# Substitutions in an antibody Fv against UPF0102 protein B5T_03501

The target is the bacterial UPF0102 protein B5T_03501: MLGAWRGQRAEWQALRWLREQGLRPVARNYRCRRGEVDLIMTHHDTLVFIEVRWRSRRDYGGALASVTRAKQRRLHVAARHFLAHNARWGSHPCRFDVLGLEPDGDGEVRYQWVQNAFYGDQ

The starting binder, with its heavy chain (HC) and light chain (LC) each numbered sequentially: VH: QVQLVQSGAEVKKPGASVKVSCKASGYTFIGHAIHWVRQAPGQGLEWVGWINILLDVTFYAQKFRGRVTMTRDTSISTAYMELSRLRSDDTAVYYCARRLGVEGEKPFGYWGRGTLVTVSS VL: QAVLTQPPSVSGAPGQRVTISCTGSSSNVGGGSGVHWYQQLPGTAPKLLIYGNNNRASGVPDRFSGSKSGTSASLAITGLQAEDEADYYCQSYDSSLGVYVFGGGTQLTVL

Folding the sequences together gives this model.
Amino acid sequence: MLGAWRGQRAEWQALRWLREQGLRPVARNYRCRRGEVDLIMTHHDTLVFIEVRWRSRRDYGGALASVTRAKQRRLHVAARHFLAHNARWGSHPCRFDVLGLEPDGDGEVRYQWVQNAFYGDQ
Amino acid sequence: QVQLVQSGAEVKKPGASVKVSCKASGYTFIGHAIHWVRQAPGQGLEWVGWINILLDVTFYAQKFRGRVTMTRDTSISTAYMELSRLRSDDTAVYYCARRLGVEGEKPFGYWGRGTLVTVSS
Amino acid sequence: QAVLTQPPSVSGAPGQRVTISCTGSSSNVGGGSGVHWYQQLPGTAPKLLIYGNNNRASGVPDRFSGSKSGTSASLAITGLQAEDEADYYCQSYDSSLGVYVFGGGTQLTVL
């Protein structure tokens, strides 16, 4: 919910920050009938599906805790759809990451990057 | 140390099916696709297809579509290849393989020892 | 038939140099993905020697080398040794079909 409200701004900040970490963009805001993923990037040989979350002080469990099972299923559906339509990526290693963004005063943002945030499909 | 341990040799009659297993260890199983490659006696290597373990997405060489099914069981880190309606020319060693994780390239860095499948009447 | 063309056999004496060619098309060997080479000893699985045209896999002696020009690739073996007697396969990715393709294999005999 918070991600949707700050969607484009948070995603642009996430994209810039992740590029500084060595990731390269593949797609943004990929959607299909029952799925969506905020960012698709590469990290070396790995294709990374990334959920971007704007965090508040009320998020005691951090960015990962804010990604529901329903959201994980939508991510999974979108990732499957992407591979089916982009054969060049099909046999690459894949993972799901979550990137939390939290305001840190003076216009700064604090980042929480959870690599391999979840593995199971639902 | 990446290992791919395959099931034992099989002898089948024409028309039957065979299911070969490939148990992975030494790496995060769901993070890498598994490929299957076969080699008939005295012949070259022939790519059969891959399964993306994380997403359970498969892609098969056209020659095998309709007869091959690739699956996995993530709870025991095992991939499977099933080939149905076997013919004598399906006699081959079947290898599972994993790509070497290098940027921009698609080499097979890790191989199982192979499973001989013999189809004879 | 194999998608990539290799000579069926080559031979050389100990200490000599041999080369093995691998010819494909613009959608595979001539494309963006590199060419990879495997050694297969009798009764064993293939072993990666060279990846990305000219990179040696871990533990491979520097007497093995690879190159690519256009739609053709080459594996060179210098200082030939008896243990080099094996089958050698090239492999590429065909971007137009989304498939992995192998050469037909080359039997190397050390005289």
């Amino acid at each position: 919910m918070l991600g949707a409200w700050r969607g484009q701004r948070a995603e642009w900040q996430a994209l810039r920050w992740l590029r500084e970490q060595g990731l390269r963009p593949v797609a943004r805001n990929y959607r299909c009938r029952r799925g969506e993923v905020d960012l698709i990037m590469t990290h070396h040989d790995t294709l990374v599906f990334i959920e971007v979350r704007w965090r508040s002080r009320r998020d005691y469990g951090g960015a990962l805790a804010s990604v529901t099972r329903a959201k994980q299923r939508r991510l999974h559906v979108a990732a499957r759809h992407f591979l089916a339509h982009n054969a060049r990526w099909g046999s690459h290693p894949c993972r799901f990451d979550v990137l939390g963004l939290e305001p840190d005063g003076d216009g700064e943002v604090r980042y929480q990057w959870v690599q391999n945030a979840f593995y199971g499909d639902q | 140390q990446v290992q791919l341990v395959q099931s034992g040799a099989e002898v089948k009659k024409p028309g039957a099916s065979v299911k070969v297993s490939c148990k992975a260890s030494g790496y995060t199983f769901i993070g890498h696709a598994i490929h299957w490659v076969r080699q008939a006696p005295g012949q070259g290597l022939e790519w059969v297809g891959w399964i993306n373990i994380l997403l359970d997405v498969t892609f098969y060489a056209q020659k095998f579509r309709g007869r091959v099914t690739m699956t996995r069981d993530t709870s025991i880190s095992t991939a499977y290849m099933e080939l149905s309606r076997l013919r004598s020319d399906d006699t081959a060693v079947y290898y599972c393989a994993r790509r070497l994780g290098v940027e921009g390239e698609k080499p097979f860095g890790y191989w199982g020892r192979g499973t001989l499948v013999t189809v004879s009447s | 038939q194999a998608v990539l063309t290799q000579p069926p056999s080559v031979s050389g004496a100990p200490g000599q140099r041999v080369t093995i060619s691998c010819t494909g098309s613009s959608s595979n060997v001539g494309g963006g993905s590199g060419v990879h080479w495997y050694q297969q000893l009798p009764g064993t699985a293939p072993k990666l020697l060279i990846y990305g045209n000219n990179n040696r896999a871990s533990g491979v002696p520097d007497r093995f080398s690879g190159s690519k020009s256009g739609t053709s690739a080459s594996l060179a073996i210098t200082g030939l040794q008896a243990e080099d007697e094996a089958d050698y396969y090239c492999q590429s990715y065909d971007s137009s079909l989304g498939v992995y393709v192998f050469g037909g294999g080359t039997q190397l005999t050390v005289l």

All structures and outcomes here are computed predictions, and none has been measured by experiment.

## Trial 1: HC G to N at position 31

HC G31, in CDR-H1, makes a backbone-to-backbone hydrogen bond with target C94. With N in its place, the predicted complex is about as tight as that of the starting design, which remains the baseline.

HC N31 only grazes target P93 and C94. HC H32 loses its packing against target P93 while HC V57 gains packing against target L83, so the changes may cancel.

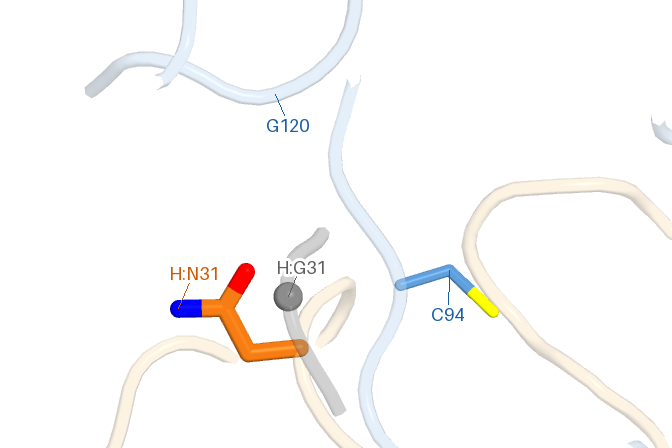
HC G to N at position 31 with target C94 and G120, showing the old side chain in gray, the new one in orange and target residues in blue. Here and below, any dashes link polar atoms that lie close in one sampled model; the discussion ignores those that don't recur across predictions.

## Trial 2: LC G to Y at position 98

LC G98, in CDR-L3, has no lasting contact with the target. If it becomes Y, the complex is predicted to form more readily, and this variant becomes the baseline.

LC Y98 lies against target A87 and R88. The ring probably helps by covering a helical surface that glycine cannot reach.

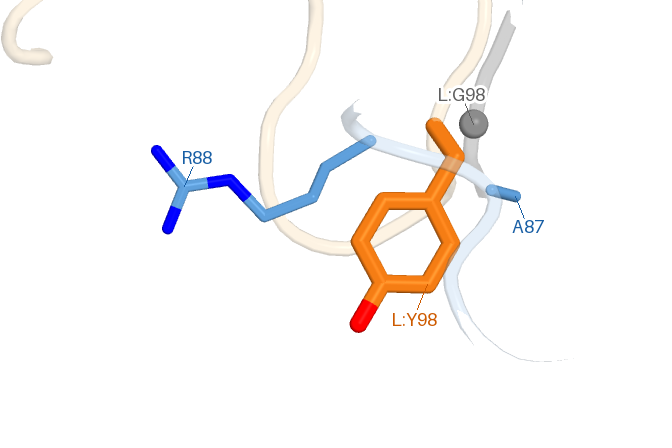
LC G to Y at position 98, with target A87 and R88.

## Trial 3: HC N to Y at position 52 and HC K to Y at position 106

HC N52, in CDR-H2, rests against target L83 and hydrogen-bonds to the backbone of target G90. HC K106, in CDR-H3, hydrogen-bonds to target H92. With both replaced, the computed interface is far worse, and the baseline stays.

The variant has no reliable bound position. A bulky ring may not fit where the small amide of HC N52 meets the target backbone, but either substitution could be responsible.

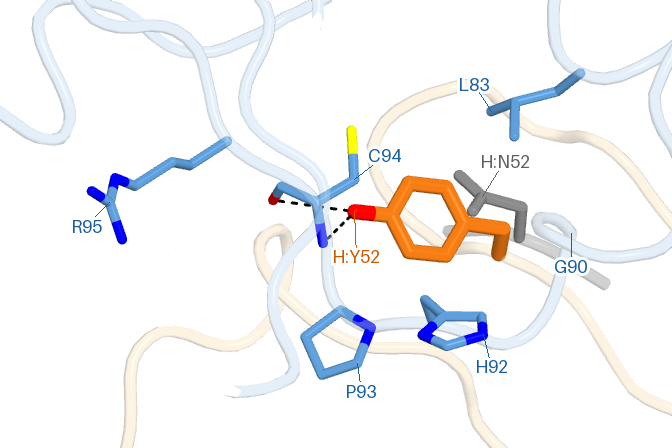
HC N to Y at position 52, with target L83, G90, H92, P93, C94 and R95.

## Trial 4: HC P to A at position 107 and LC N to K at position 55

Neither HC P107 in CDR-H3 nor LC N55 in CDR-L2 keeps contact with the target. Predicted binding deteriorates versus the baseline, so the pair is dropped.

The variant's placement is uncertain, and contacts do not explain the loss. Proline restricts the backbone, so one possibility is that HC P107 helps shape its loop.

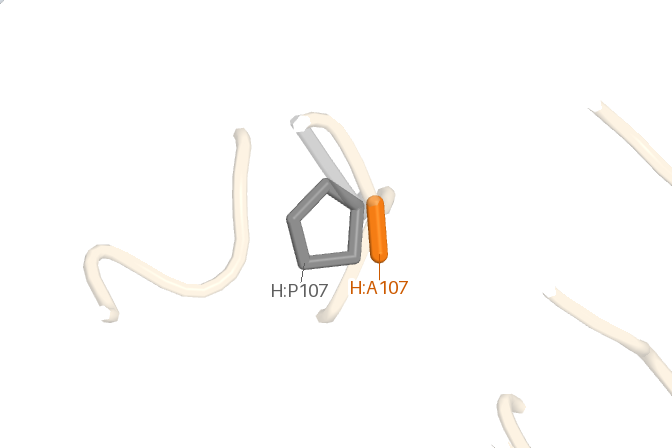
HC P to A at position 107, with no target residue near enough to draw.

## Trial 5: HC L to F at position 54

HC L54, in CDR-H2, packs against target C94, F96 and Y119. Against the baseline, F likely ties on predicted binding, and L is retained.

HC F54 touches the same residues and adds target R95. However, HC L55 loses contact with target F96, and HC R99 loses a hydrogen bond to target S91. This patch seems to accept a larger hydrophobic group without rewarding it.

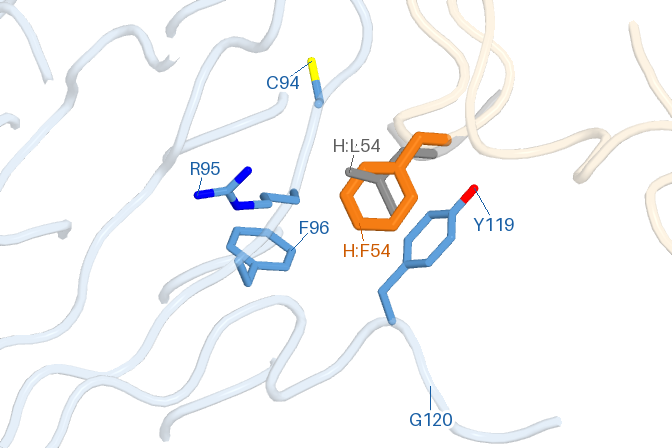
HC L to F at position 54, with target C94, R95, F96, Y119 and G120.

## Trial 6: HC G to N at position 31 and HC G to S at position 101

In the current baseline, HC G31 only brushes target P93 and C94, and HC G101 in CDR-H3 brushes target D45. The modelled complex bearing both substitutions is tighter, and both are carried forward.

HC N31 makes a backbone-to-backbone hydrogen bond with target C94, another bond to that backbone, and one to target N116. HC S101 lightly touches target D45 and P93. HC L54 gains target R95, while HC R99 loses a bond to target S91. An amide suits these polar partners, but N alone ties in trial 1, so any benefit from it may depend on HC S101 or LC Y98.

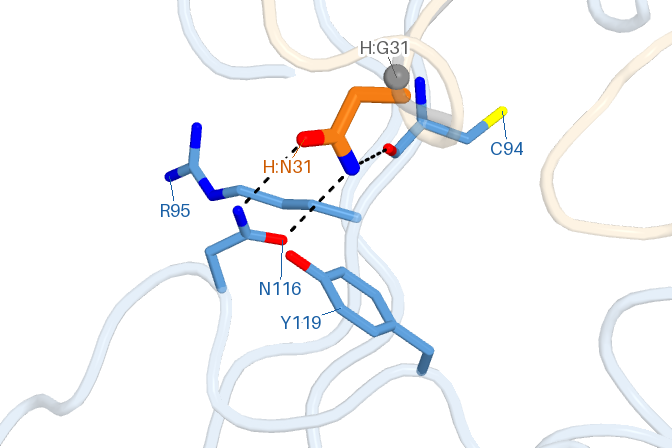
HC G to N at position 31, with target C94, R95, N116 and Y119.

## Trial 7: LC G to D at position 32

LC G32, in CDR-L1, has no consistent target partner. If it becomes D, the complex is expected to form about as readily, so the baseline is unchanged.

HC R99 regains a hydrogen bond to target S91, but LC D32 finds no partner, which probably explains why its charge matters little.

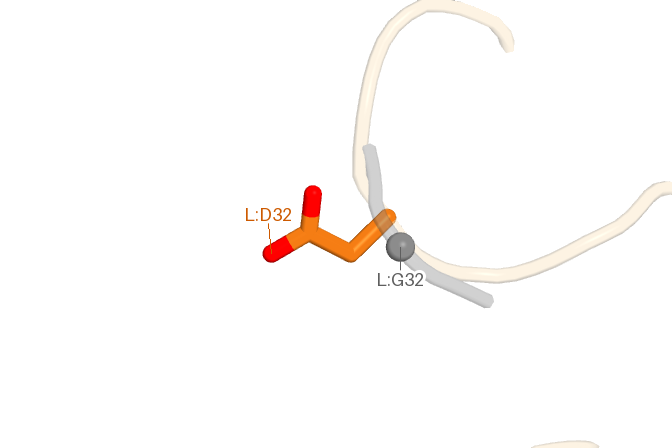
LC G to D at position 32, with no target residue close enough to show.

## Trial 8: HC N to Y at positions 31 and 52 and HC L to I at position 55

HC N31 bonds to target C94 and N116, and HC N52 contacts target L83 and G90. HC L55 nestles among target F49, H76, A79, R80, L83 and F96, with its backbone bonded to target R80. The triple variant's predicted interface is far worse than the baseline's, and it is discarded.

No dependable bound structure emerges. The rings could disrupt the amides' hydrogen bonds, and isoleucine's branch near the backbone could spoil the packing. Y at HC position 52 also appears in trial 3, making it a suspect, though it is not isolated.

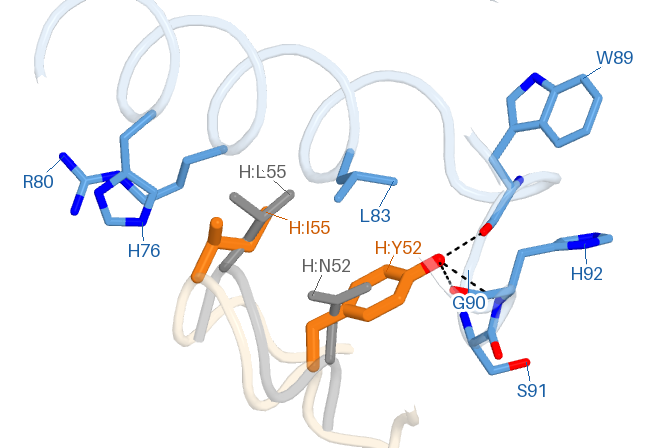
HC L to I at position 55 and N to Y at position 52, with target H76, R80, L83, W89, G90, S91 and H92.

## Trial 9: HC S to Y at position 101 and HC E to Y at position 103

In CDR-H3, HC S101 skims target D45 and P93, while HC E103 forms a salt bridge with target R24 and packs against target H44. Predicted binding deteriorates sharply versus the baseline, and neither substitution is kept.

The model cannot place this binder with confidence. Crowding by two rings and loss of the negative charge are both plausible causes.

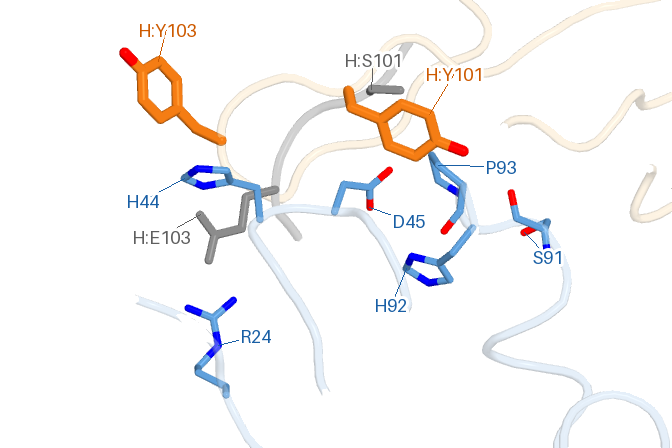
HC S to Y at position 101 and E to Y at position 103, laid onto the earlier design's pose, with target R24, H44, D45, S91, H92 and P93.

## Trial 10: HC E to G at position 105, LC S to D at position 95 and LC Y to E at position 98

HC E105 in CDR-H3 grazes target D45. In CDR-L3, LC S95 has no stable contact, and LC Y98 covers target A87 and R88. Against the baseline, the trio wins on predicted binding and is carried forward.

LC E98 still packs against target A87, while HC G105 and LC D95 hold no contact. HC E103 gains a hydrogen bond to target H44, and HC K106 gains one to the backbone of target R88. HC R99 trades its bond to the backbone of target S91 for one to the side chain. Added negative charge near target R88 may help, but no single substitution can take the credit.

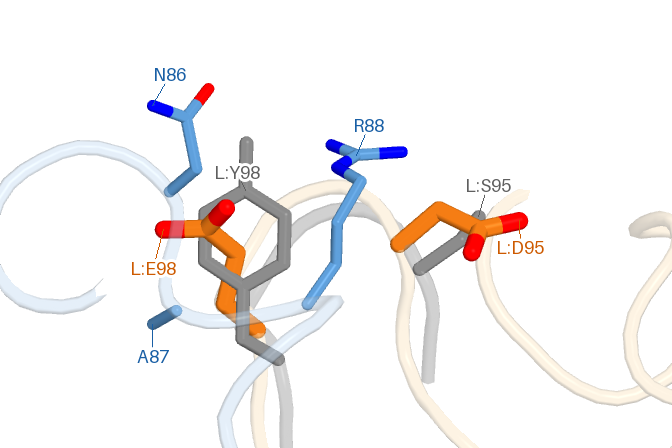
LC Y to E at position 98 and S to D at position 95, with target N86, A87 and R88.

## Trial 11: HC N to E at position 31 and LC D to Y at position 95

HC N31 hydrogen-bonds to target C94 and N116, and LC D95 has no regular partner. The predicted complex bearing these substitutions is far looser, so the baseline stands.

HC E31 merely brushes target P93, C94 and Y119, and HC L54 loses target R95. New packing of LC Y95 against target R88 and HC V57 against target A84 does not compensate. Glutamate is longer than asparagine and its charged side chain cannot donate a hydrogen bond, which may explain the lost bonds. The LC substitution could also contribute.

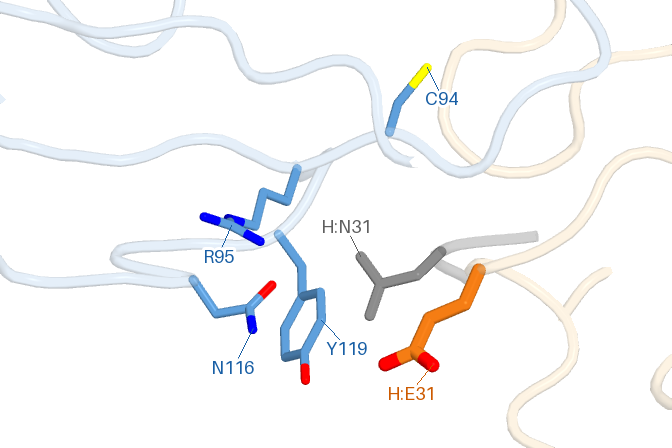
HC N to E at position 31, with target C94, R95, N116 and Y119.

## Trial 12: HC L to D at position 54 and LC D to Y at position 95

HC L54 sits against target C94, R95, F96 and Y119, while LC D95 makes no sustained contact. With both substitutions, the complex is predicted to form far less readily than the baseline's, and both are dropped.

The bound arrangement is unresolved. Since L and F fare alike at HC position 54, burying a charge in this largely hydrophobic patch is a likely cost. However, LC Y95 is shared with trial 11 and cannot be cleared.

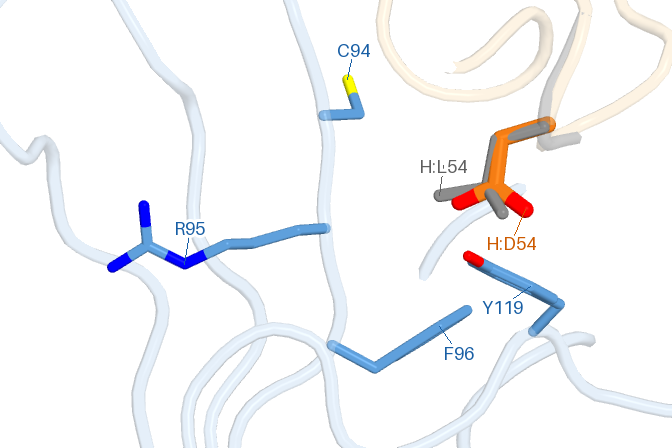
HC L to D at position 54, laid onto the earlier design's pose, with target C94, R95, F96 and Y119.

## Trial 13: HC E to S at position 103 and LC E to Q at position 98

HC E103 packs against and hydrogen-bonds to target H44, and LC E98 rests on target A87. The variant's computed interface is far worse than the baseline's, so both glutamates stay.

HC S103 loses touch with the target. LC Q98 keeps its packing and adds hydrogen bonds to the backbone of target A87 and R88. This suggests that serine's short reach is the problem, although each substitution also removes a negative charge.

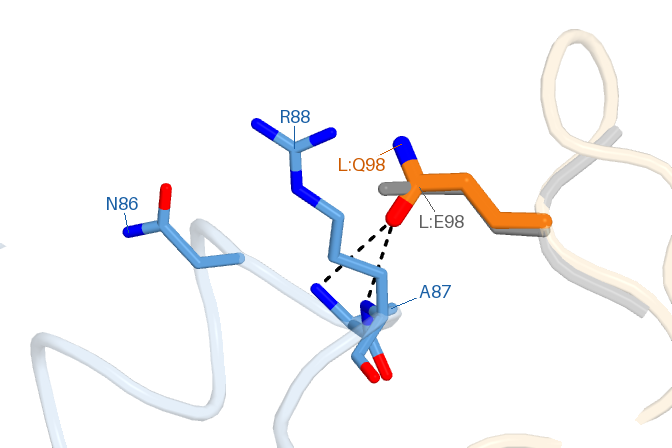
LC E to Q at position 98, with target N86, A87 and R88.

## Trial 14: HC K to G at position 106 and LC Y to F at position 100

HC K106 hydrogen-bonds to target H92 and the backbone of target R88. LC Y100, in CDR-L3, hydrogen-bonds to target S91. Predicted binding improves, and the variant becomes the baseline.

HC G106 has no lasting contact, LC F100 only grazes target S91, and HC R99 loses its salt bridge with target D45. HC H35 now hydrogen-bonds to target S91. These contacts do not readily explain the gain. Removing a positive charge near target R88, or freeing the loop, might help.

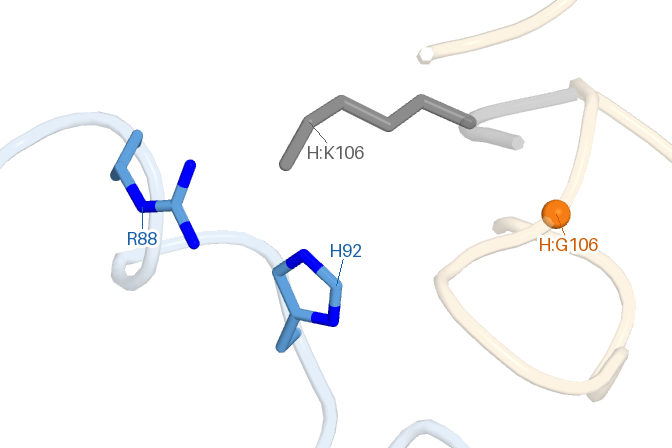
HC K to G at position 106, with target R88 and H92.

## Trial 15: LC F to H at position 100

LC F100 makes only glancing contact with target S91. Against the baseline, H loses heavily on predicted binding, and F is retained.

No trustworthy bound position is found. Both Y and F support a modelled complex, so their larger, less polar ring may brace the neighboring loops in a way histidine cannot.

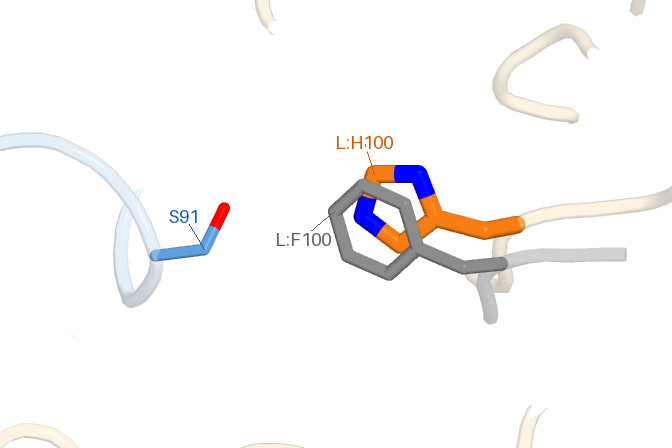
LC F to H at position 100, with target S91.

## The resulting design

The best design comes from trial 14: VH: QVQLVQSGAEVKKPGASVKVSCKASGYTFINHAIHWVRQAPGQGLEWVGWINILLDVTFYAQKFRGRVTMTRDTSISTAYMELSRLRSDDTAVYYCARRLSVEGGGPFGYWGRGTLVTVSS VL: QAVLTQPPSVSGAPGQRVTISCTGSSSNVGGGSGVHWYQQLPGTAPKLLIYGNNNRASGVPDRFSGSKSGTSASLAITGLQAEDEADYYCQSYDDSLEVFVFGGGTQLTVL

It carries HC N31, S101, G105 and G106, together with LC D95, E98 and F100. Its interface is modelled with confidence, and its predicted binding is far better than the starting design's.

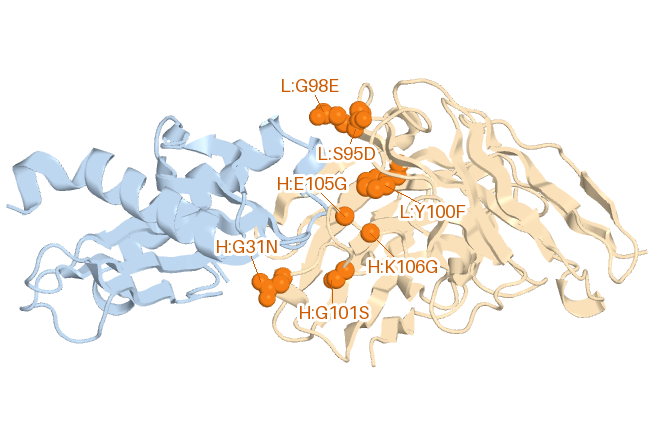
The whole final complex, with the target in pale blue, the binder in pale orange and side chains that differ from the start as orange spheres.

## What this target wants from a binder

The predictions favor hydrophobic side chains in CDR-H2: L or F at HC position 54 against target C94, F96 and Y119, and HC L55 against the target helix from H76 to L83. Around them, they favor small amides that bond to the target backbone, with HC N31 at target C94 and HC N52 at target G90. HC E103 supplies a long acidic side chain for target H44, while HC H35, W50 and R99 surround target S91.

On the LC, the predictions favor a side chain at position 98 that reaches target A87, and F or Y at position 100. Small residues at HC positions 101, 105 and 106 and acidic ones at LC positions 95 and 98 are favored too, though only as parts of combinations.

The clearest thing to avoid is H at LC position 100. Combined substitutions also argue against acidic residues at HC positions 31 and 54, Y at HC position 52 or LC position 95, and replacing HC E103.